# Fitting a nanobody to the helical face of a DUF1330 protein

An aspartate sits between an arginine and a pair of alanines on one helix of the target, a DUF1330 domain-containing protein from Bradyrhizobium niftali. It marks the place where a cluster of charges gives way to a nonpolar surface, and the starting nanobody was modelled across both. All structures and binding outcomes described here were computed, not measured.

Target sequence: MAKKGYWVGHINVTSPERYKDYMAANAVPLKKYGARFLVRNGACEVHGDALQGRRHVVIEFESYAIAKACYDSPEYQAAAKIRDEASTSDFVMIEGHEE

Starting nanobody: QVQLQESGGGTVQPGGSLKLSCSAAPERTFRLRFMGWFRQAPGQEREFVAGIIVSRGDTYYADSVKGRFTISRDNAMNAVYLQMNSVKAEDTAVYYCAASFVGDDDDIDDYEVYWGQGTQVTVSS

The two are predicted to dock like this:
């Protein structure tokens, strides 16, 4: 059985208007590679200080290979340059667990 | 509903030039933030060619076209152009315009990508 692939991000947005430019640019590769938001900056309760005020996202792909292909794509890498101007983040690409 | 209209496709000789145009009429409630060009050759996946960010005019290019193609935007017309210079046989494809819209805050649940119907570019001697 194929396990899903995930992007998990904890983002500190430093330029909100520029971050919207990143979101517009990343929409193309996210749609092309079948990305599905499971968490999109939803309501949260933070314990401790390190994650206060961050935007939290979890994005699911049909496999780790597809998640990696999206990340490595020219489309996403162009968007990532904008992301880096607009934010800092802790970001992990990780394979899902299958029960 | 956003409608994208491409024009300017046709046949061009290797080493020649061609200019593509695309216009969009965005919805009142969403802001256009990105326009770009993609292409698809027979039997291939649609690939990125060039993009422009509306707010600052930042441009991005696929490595295969960098230095030969130039994307530009006409703010008054809400239009984007692709100037194709020094074209090669491998540039033969259907070229699609794409536009992305994002709402006014970072909590939006939607981003929308709209595609045009495509315009054929054929590079042949």
């Amino acid at each position: 059985m194929a396990k899903k692939g995930y992007w998990v991000g904890h983002i500190n947005v430093t330029s909100p208007e520029r971050y919207k430019d990143y979101m517009a640019a990343n929409a193309v590769p996210l749609k092309k590679y079948g990305a599905r938001f499971l968490v999109r900056n939803g309501a949260c309760e933070v314990h401790g200080d390190a994650l206060q005020g961050r935007r939290h996202v979890v994005i699911e792909f049909e496999s780790y290979a597809i998640a990696k292909a999206c990340y490595d794509s020219p489309e996403y890498q162009a968007a990532a340059k904008i992301r880096d101007e607009a934010s800092t983040s802790d970001f992990v690409m990780i394979e899902g667990h299958e029960e | 509903q956003v409608q994208l209209q491409e024009s300017g496709g046709g046949t061009v000789q290797p080493g020649g030039s061609l200019k593509l145009s695309c216009s969009a009429a965005p919805e009142r409630t969403f802001r256009l933030r990105f326009m770009g060009w993609f292409r698809q050759a027979p039997g291939q996946e649609r690939e990125f060619v060039a993009g422009i960010i509306v707010s600052r005019g930042d441009t991005y290019y696929a490595d295969s076209v960098k230095g030969r193609f130039t994307i530009s935007r006409d703010n008054a017309m809400n239009a984007v152009y692709l100037q194709m210079n020094s074209v090669k046989a491998e540039d033969t494809a259907v070229y699609y315009c794409a536009a992305s819209f994002v709402g006014d805050d970072d909590d939006i649940d939607d981003y929308e990508v709209y595609w045009g119907q495509g315009t054929q570019v054929t590079v042949s001697s």

Numbering runs sequentially along each chain, rather than by an antibody scheme. At the start, the binder's CDR1 and CDR2 loops met the charged cluster around target D21. CDR1, CDR3 and the framework covered target A24, A25, A27 and V28, while CDR2 also reached target A78 and I82 on another helix. In each round, a script mutated the binder in the best design so far, called the reference.

## Round 1: I53V and Y111F

Binder I53 in CDR2 lay against target D21 and I82, and Y111 in CDR3 against target A27 and R40. With both mutated, the design came out ahead in the prediction and became the reference.

The shorter V53 kept only D21, while F111 rested on target M23 and A27. Binder I108 also reached target Y19, and D109 paired with target R55. Phenylalanine may suit the nonpolar M23 and A27 better than tyrosine, but the paired mutations share the credit.

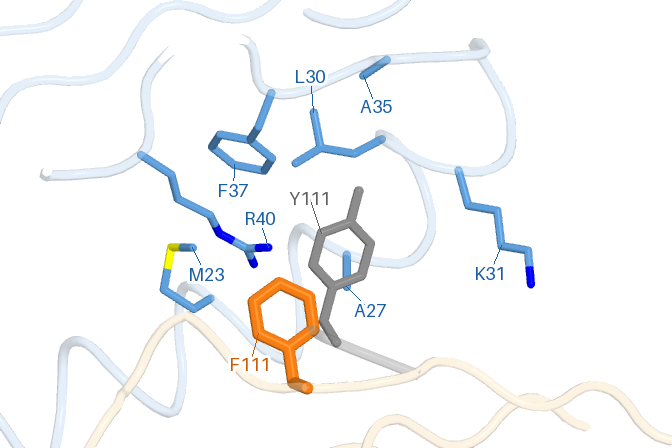
Y111F near target M23, A27 and R40, with the old side chain gray, the new one orange and target residues blue. Each close-up shows one of several predicted models, with close polar atoms joined by dashes; a bond that most other predictions lack is treated as absent in the text.

## Round 2: D109E

In CDR3, D109 formed salt bridges with target R40 and R55, plus a hydrogen bond to R40 involving the backbone. Lengthening it to glutamate left the prediction essentially level, and the reference stayed.

E109 only grazed R40. Since losing the salt bridges cost so little, they probably contributed little, as is common for charge pairs exposed to water.

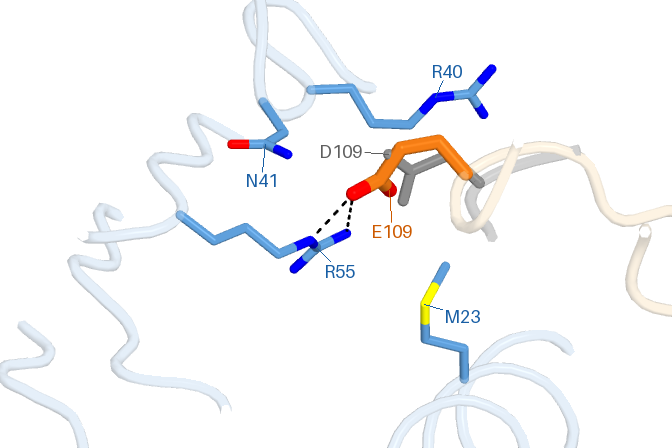
D109E with target M23, R40, N41 and R55.

## Round 3: V53W, S55K and D109E

In CDR2, V53 touched target D21 and S55 hydrogen-bonded to it, while D109 paired with target R40 and R55. The triple mutant fell far behind in the prediction.

W53 still touched D21, and E109 kept the salt bridges this time, but K55 found no lasting partner. D109E had been neutral alone, which points toward the bulkier CDR2 residues. An opposite charge does not automatically replace a well-placed hydrogen bond.

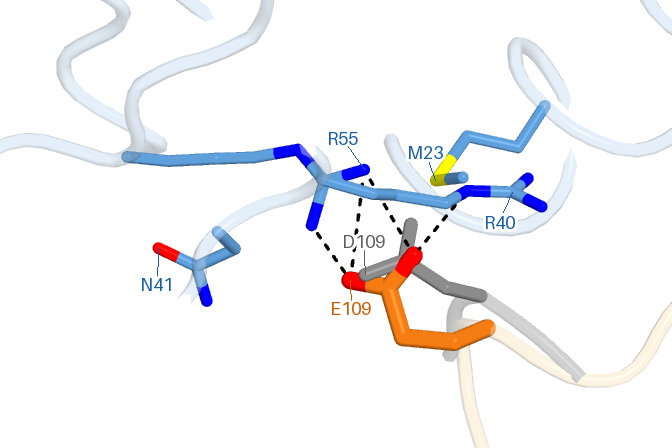
D109E beside target R40 and R55, with M23 and N41 also drawn.

## Round 4: V53I, V54W and F111Y

Two mutations reversed round 1, at V53 on target D21 and F111 on target M23 and A27. The third enlarged V54, which had no stable contact. By the model, this variant was less likely to bind.

I53 regained target I82 and Y111 regained target R40, while W54 stayed off the target. Binder F34 and V113 lost target A25 and V28, respectively. Restoring the old contacts may have disturbed packing elsewhere, though the tryptophan could also have contributed.

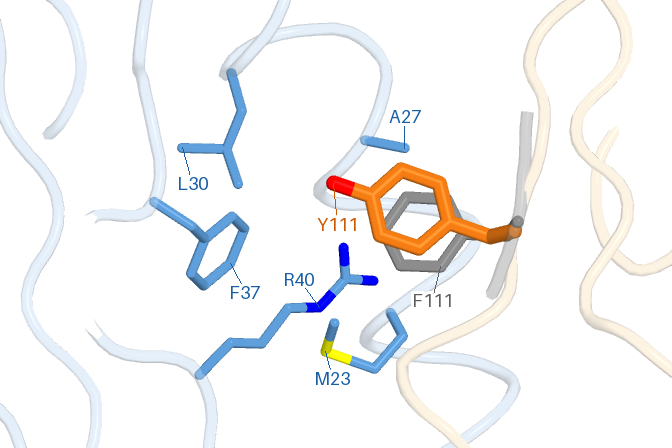
F111Y among target M23, A27, L30, F37 and R40.

## Round 5: S55R and S100G

S55 hydrogen-bonded to target D21, and S100 in CDR3 to the backbone of target A24. Replacing both serines put the design far behind in the prediction.

The model could not place the binder reliably, so there were no new contacts to interpret. Arginine may be too long for the approach to D21, and glycine removes a hydroxyl while loosening the loop. Either could have been responsible.

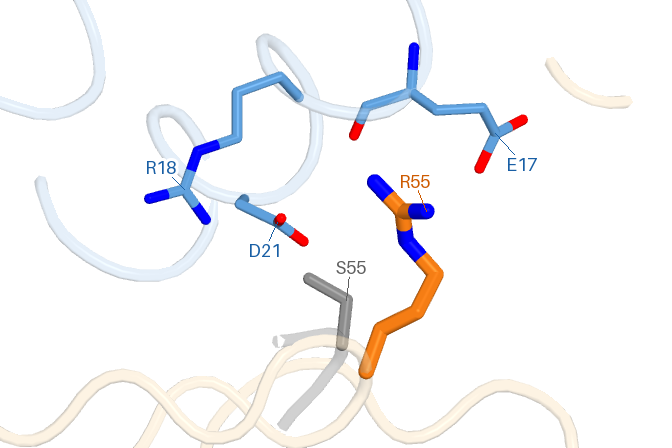
S55R with target E17, R18 and D21.

## Round 6: R31N, R33V and F111Y

In CDR1, R31 had no persistent contact, whereas R33 formed salt bridges with target E17 and D21 and lay along target K20 and A24. F111 covered target M23 and A27. The model rated the mutant far less likely to bind.

No dependable pose emerged. Valine cannot supply arginine's reach or charge, making R33V a plausible cause, although it was not tested alone.

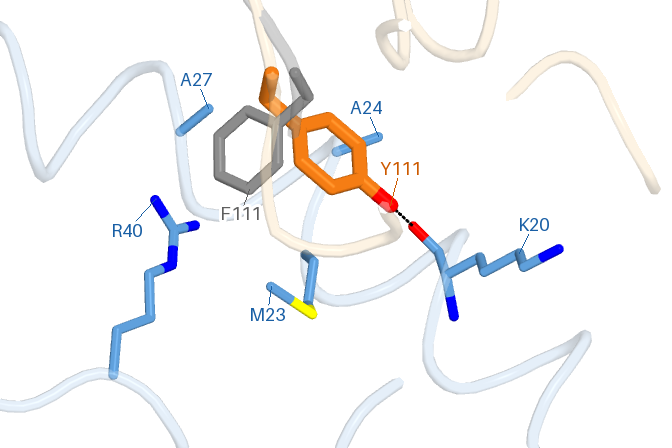
F111Y alongside target K20, M23, A24, A27 and R40.

## Round 7: F34Y

The ring of F34 in CDR1 covered target A24, A25 and V28. Adding a hydroxyl moved the design ahead in the prediction, and Y34 was carried forward.

Tyrosine covered the same residues, and binder R33 no longer sat close to the like charge of target K20. That may have helped, but the contacts do not clearly explain the gain. No hydrogen bond from the new hydroxyl to the target appeared.

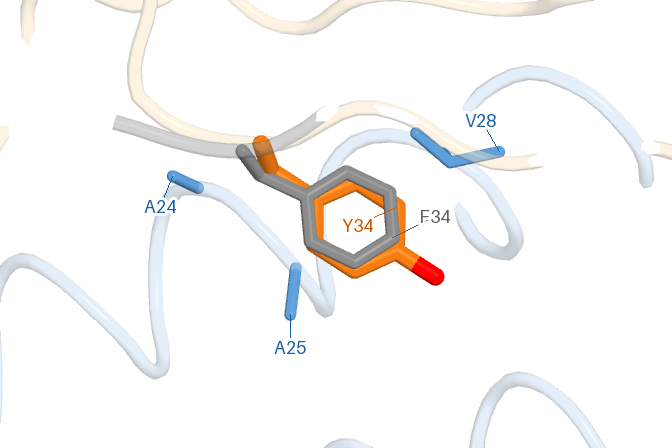
F34Y with target A24, A25 and V28.

## Round 8: D58R

D58 in CDR2 formed a salt bridge with target R18. With this charge reversed, the design came out behind the reference in the prediction.

R58 paired with target E85 instead. Meanwhile, the binder's framework lost contacts: F38 with target V28, R46 with target K32, and F48 with target E75. The new salt bridge apparently did not repay the loss of the old one and the disturbed framework.

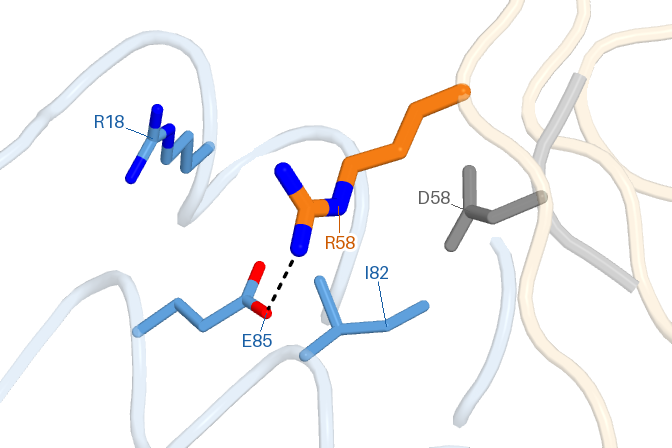
D58R with target R18, I82 and E85.

## Round 9: D109T

Threonine replaced D109, the binder's link to target R40 and R55. The design was about as likely to bind as before, by the model, and was not adopted.

T109 made no lasting contact, and binder I108 left target Y19. As in round 2, this edge of the interface seemed dispensable.

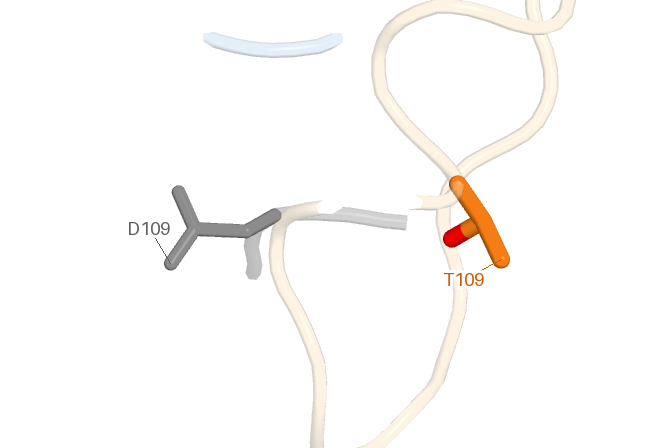
D109T, with the old binder laid onto the new pose and no target residue near enough to draw.

## Round 10: Y34F and Y60R

Y34 rested on target A24, A25 and V28, and Y60 in CDR2 spread across target A78, K81 and I82. The prediction placed the double mutant far behind.

F34 kept the same partners, but R60 retained only A78. Y34F undid the gain of round 7, and the size of this drop suggests a further cost from Y60R. A flexible, positive side chain is probably a poor substitute for a ring on nonpolar surface beside a lysine.

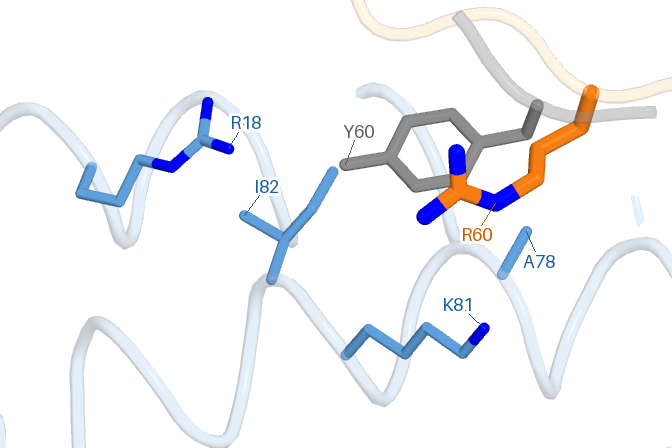
Y60R with target R18, A78, K81 and I82.

## Round 11: Y34L

Leucine alone replaced Y34, the ring over target A24, A25 and V28. This left the binder much less likely to bind, by the model.

L34 touched only A25, and binder F111 lost a contact with target K20. Being hydrophobic was not enough. Small target side chains leave a shallow surface, which a broad ring probably covers better than a branched chain.

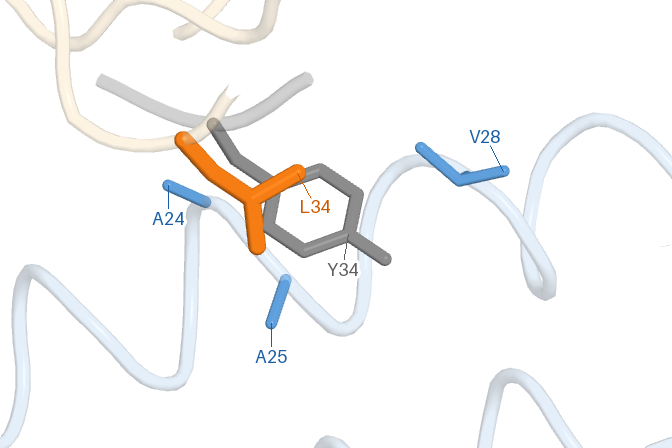
Y34L with target A24, A25 and V28.

## Round 12: I108L and V113I

In CDR3, I108 touched target Y19, and V113 touched target A27, V28 and K31. These two conservative mutations came out far behind in the prediction.

L108 moved to target M23, while I113 kept valine's partners. Like charges also drew together, binder R33 with target K20 and binder D58 with target E85. Repulsion or crowding may have mattered, but the contacts poorly explain so large a loss.

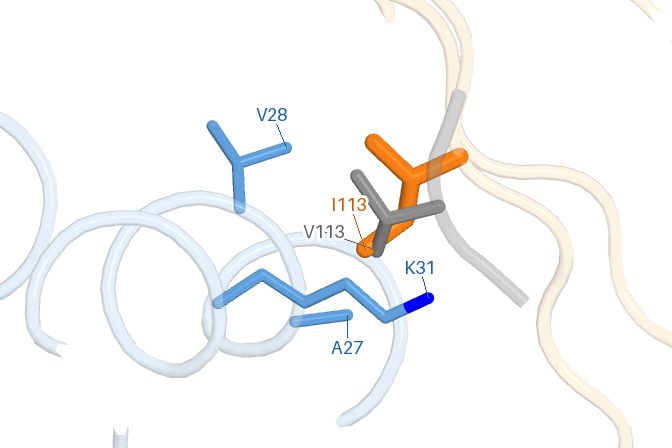
V113I with target A27, V28 and K31.

## Round 13: V53Y, R56D and D104R

V53 touched target D21. R56 lay against target R18, despite their like charges, and paired with target E85, while D104 had no steady partner. By the model, binding became far less likely.

Y53 moved onto target A25 and I82, D56 formed a salt bridge with R18, and R104 stayed unengaged. Turning a repulsion into an attraction did not rescue the combination. As in round 3, a large ring at 53 may have crowded the site, though neither round isolated it.

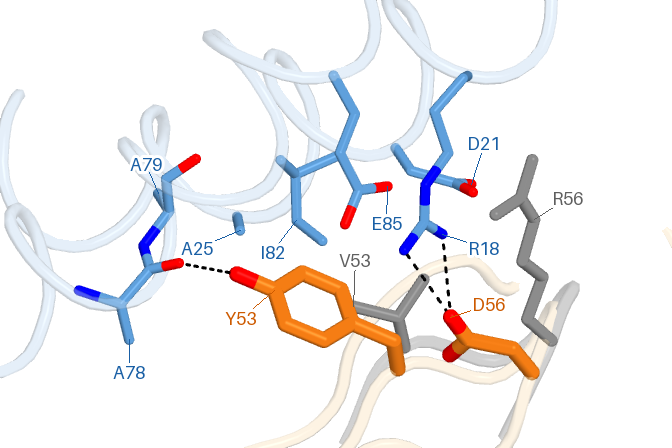
V53Y and R56D with target residues including R18, D21, A25, I82 and E85.

## Round 14: R33N, Y34I and I108Q

R33 paired with target E17 and D21, Y34 covered target A24, A25 and V28, and I108 touched target Y19. Together, the mutations finished behind the reference in the prediction.

The binder shifted on the target. N33 hydrogen-bonded to D21, I34 missed V28, Q108 only brushed target F37 and R40, and binder D109 lost its salt bridges. The retained link to D21 may have limited the damage, while isoleucine, like leucine, covered less than the ring.

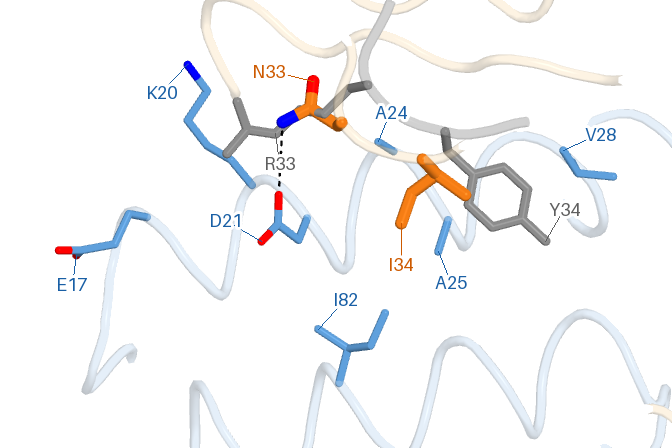
R33N and Y34I with target residues including E17, D21, A24, A25 and V28.

## Round 15: T29S, G103D and E112Y

Neither T29 in CDR1 nor G103 and E112 in CDR3 had a stable contact with the target. The model judged this variant more likely to bind, and it became the reference.

The new residues also stayed off the target. Binder D110 gained a salt bridge with target R40, while R33 let go of target E17 and K20 but kept D21. An indirect effect on loop shape is plausible, though it cannot be assigned to any one mutation.

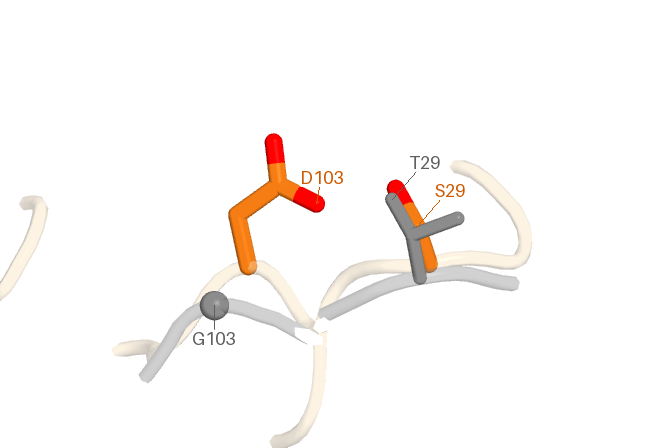
T29S and G103D, with no target residue close enough to be drawn.

## Round 16: D109L and D110N

D109 hydrogen-bonded to target R40 and paired with target R55, while D110 paired with R40. Removing both charges made no real difference to the prediction, so the reference stood.

L109 leaned on target K20, and N110 hydrogen-bonded to R40. A neutral partner seemed sufficient for that arginine, which argues against the D110 salt bridge as the main source of the previous gain.

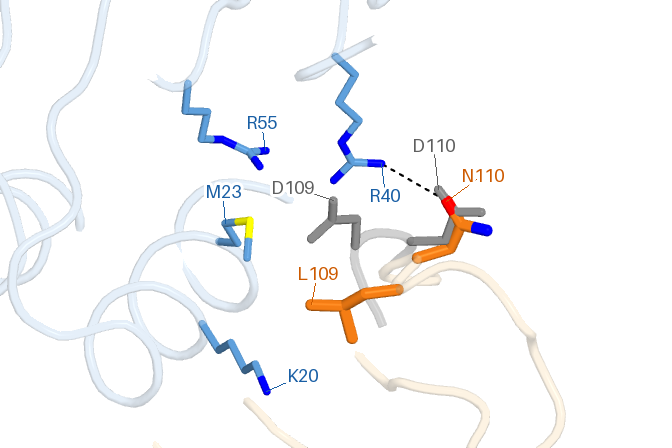
D109L and D110N with target K20, M23, R40 and R55.

## Round 17: Y34F and F111Y

Y34 lay on target A24, A25 and V28, and F111 now lay on target M23 and A24. Returning both to their starting identities set the design behind in the prediction.

Both rings kept their partners, and Y111 even added a hydrogen bond to the backbone of target K20. An extra contact need not be a net gain. Given round 7, losing the hydroxyl at 34 could account for the decline, leaving the effect at 111 uncertain.

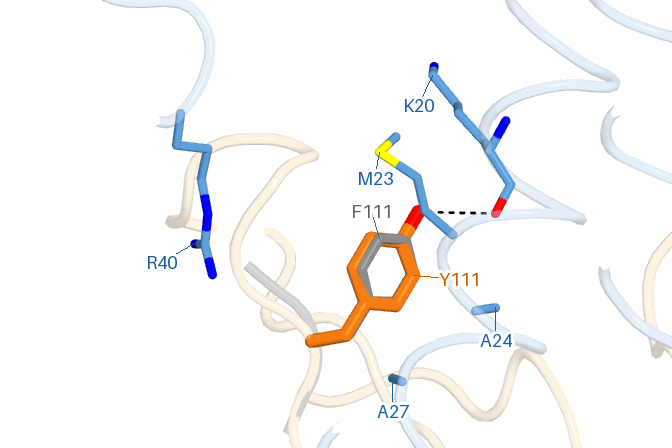
F111Y with target K20, M23, A24, A27 and R40.

## Round 18: R33Y, Y34T and S100Y

R33 paired with target D21, Y34 covered target A24, A25 and V28, and S100 hydrogen-bonded to the backbone of A24. The triple mutant trailed far behind in the prediction.

Its placement was too uncertain to read contacts from. Losing a charge and a ring while putting bulk close to the helix backbone probably disrupted the core of the interface, but the individual effects could not be separated.

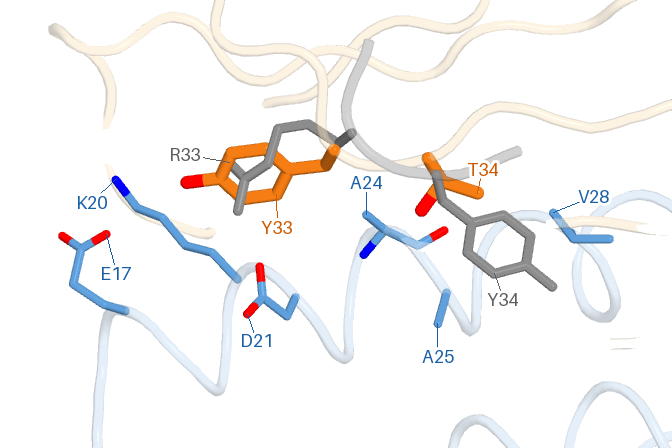
R33Y and Y34T with target E17, K20, D21, A24, A25 and V28.

## The best design and what the target wants

The design from round 15 was the best overall, carrying T29S, F34Y, I53V, G103D, Y111F and E112Y. It came out far ahead of the start in the prediction, with a confidently modelled interface.

Final nanobody: QVQLQESGGGTVQPGGSLKLSCSAAPERSFRLRYMGWFRQAPGQEREFVAGIVVSRGDTYYADSVKGRFTISRDNAMNAVYLQMNSVKAEDTAVYYCAASFVDDDDDIDDFYVYWGQGTQVTVSS

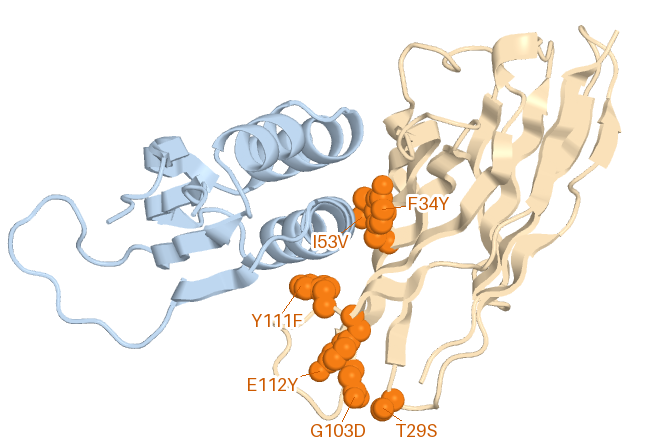
The whole final complex, with the target pale blue, the binder pale orange and the side chains that differ from the start as orange spheres.

The predictions favored a ring over target A24, A25 and V28, with tyrosine at binder position 34 ahead of phenylalanine and far ahead of leucine. They also favored aspartate at 58, facing target R18. Single mutations supported both preferences.

Evidence from combined mutations was less specific. Around target D21, it favored keeping a long, positive R33, a small hydrogen-bonding S55 and a compact V53. It also supported the small S100 at the backbone of target A24, aromatic Y60 on target A78 and I82, F111 on target M23 and A24, and V113 on target A27, V28 and K31. Binder positions 109 and 110, near target R40 and R55, tolerated losing their charges.

The changes to avoid, by these predictions, were a non-aromatic residue at 34, a positive one at 58 and, more tentatively, bulky residues at 53, 55 or 100. The model favored a binder that lay closely along the alanine-rich helix and kept its polar partners for target D21 and R18.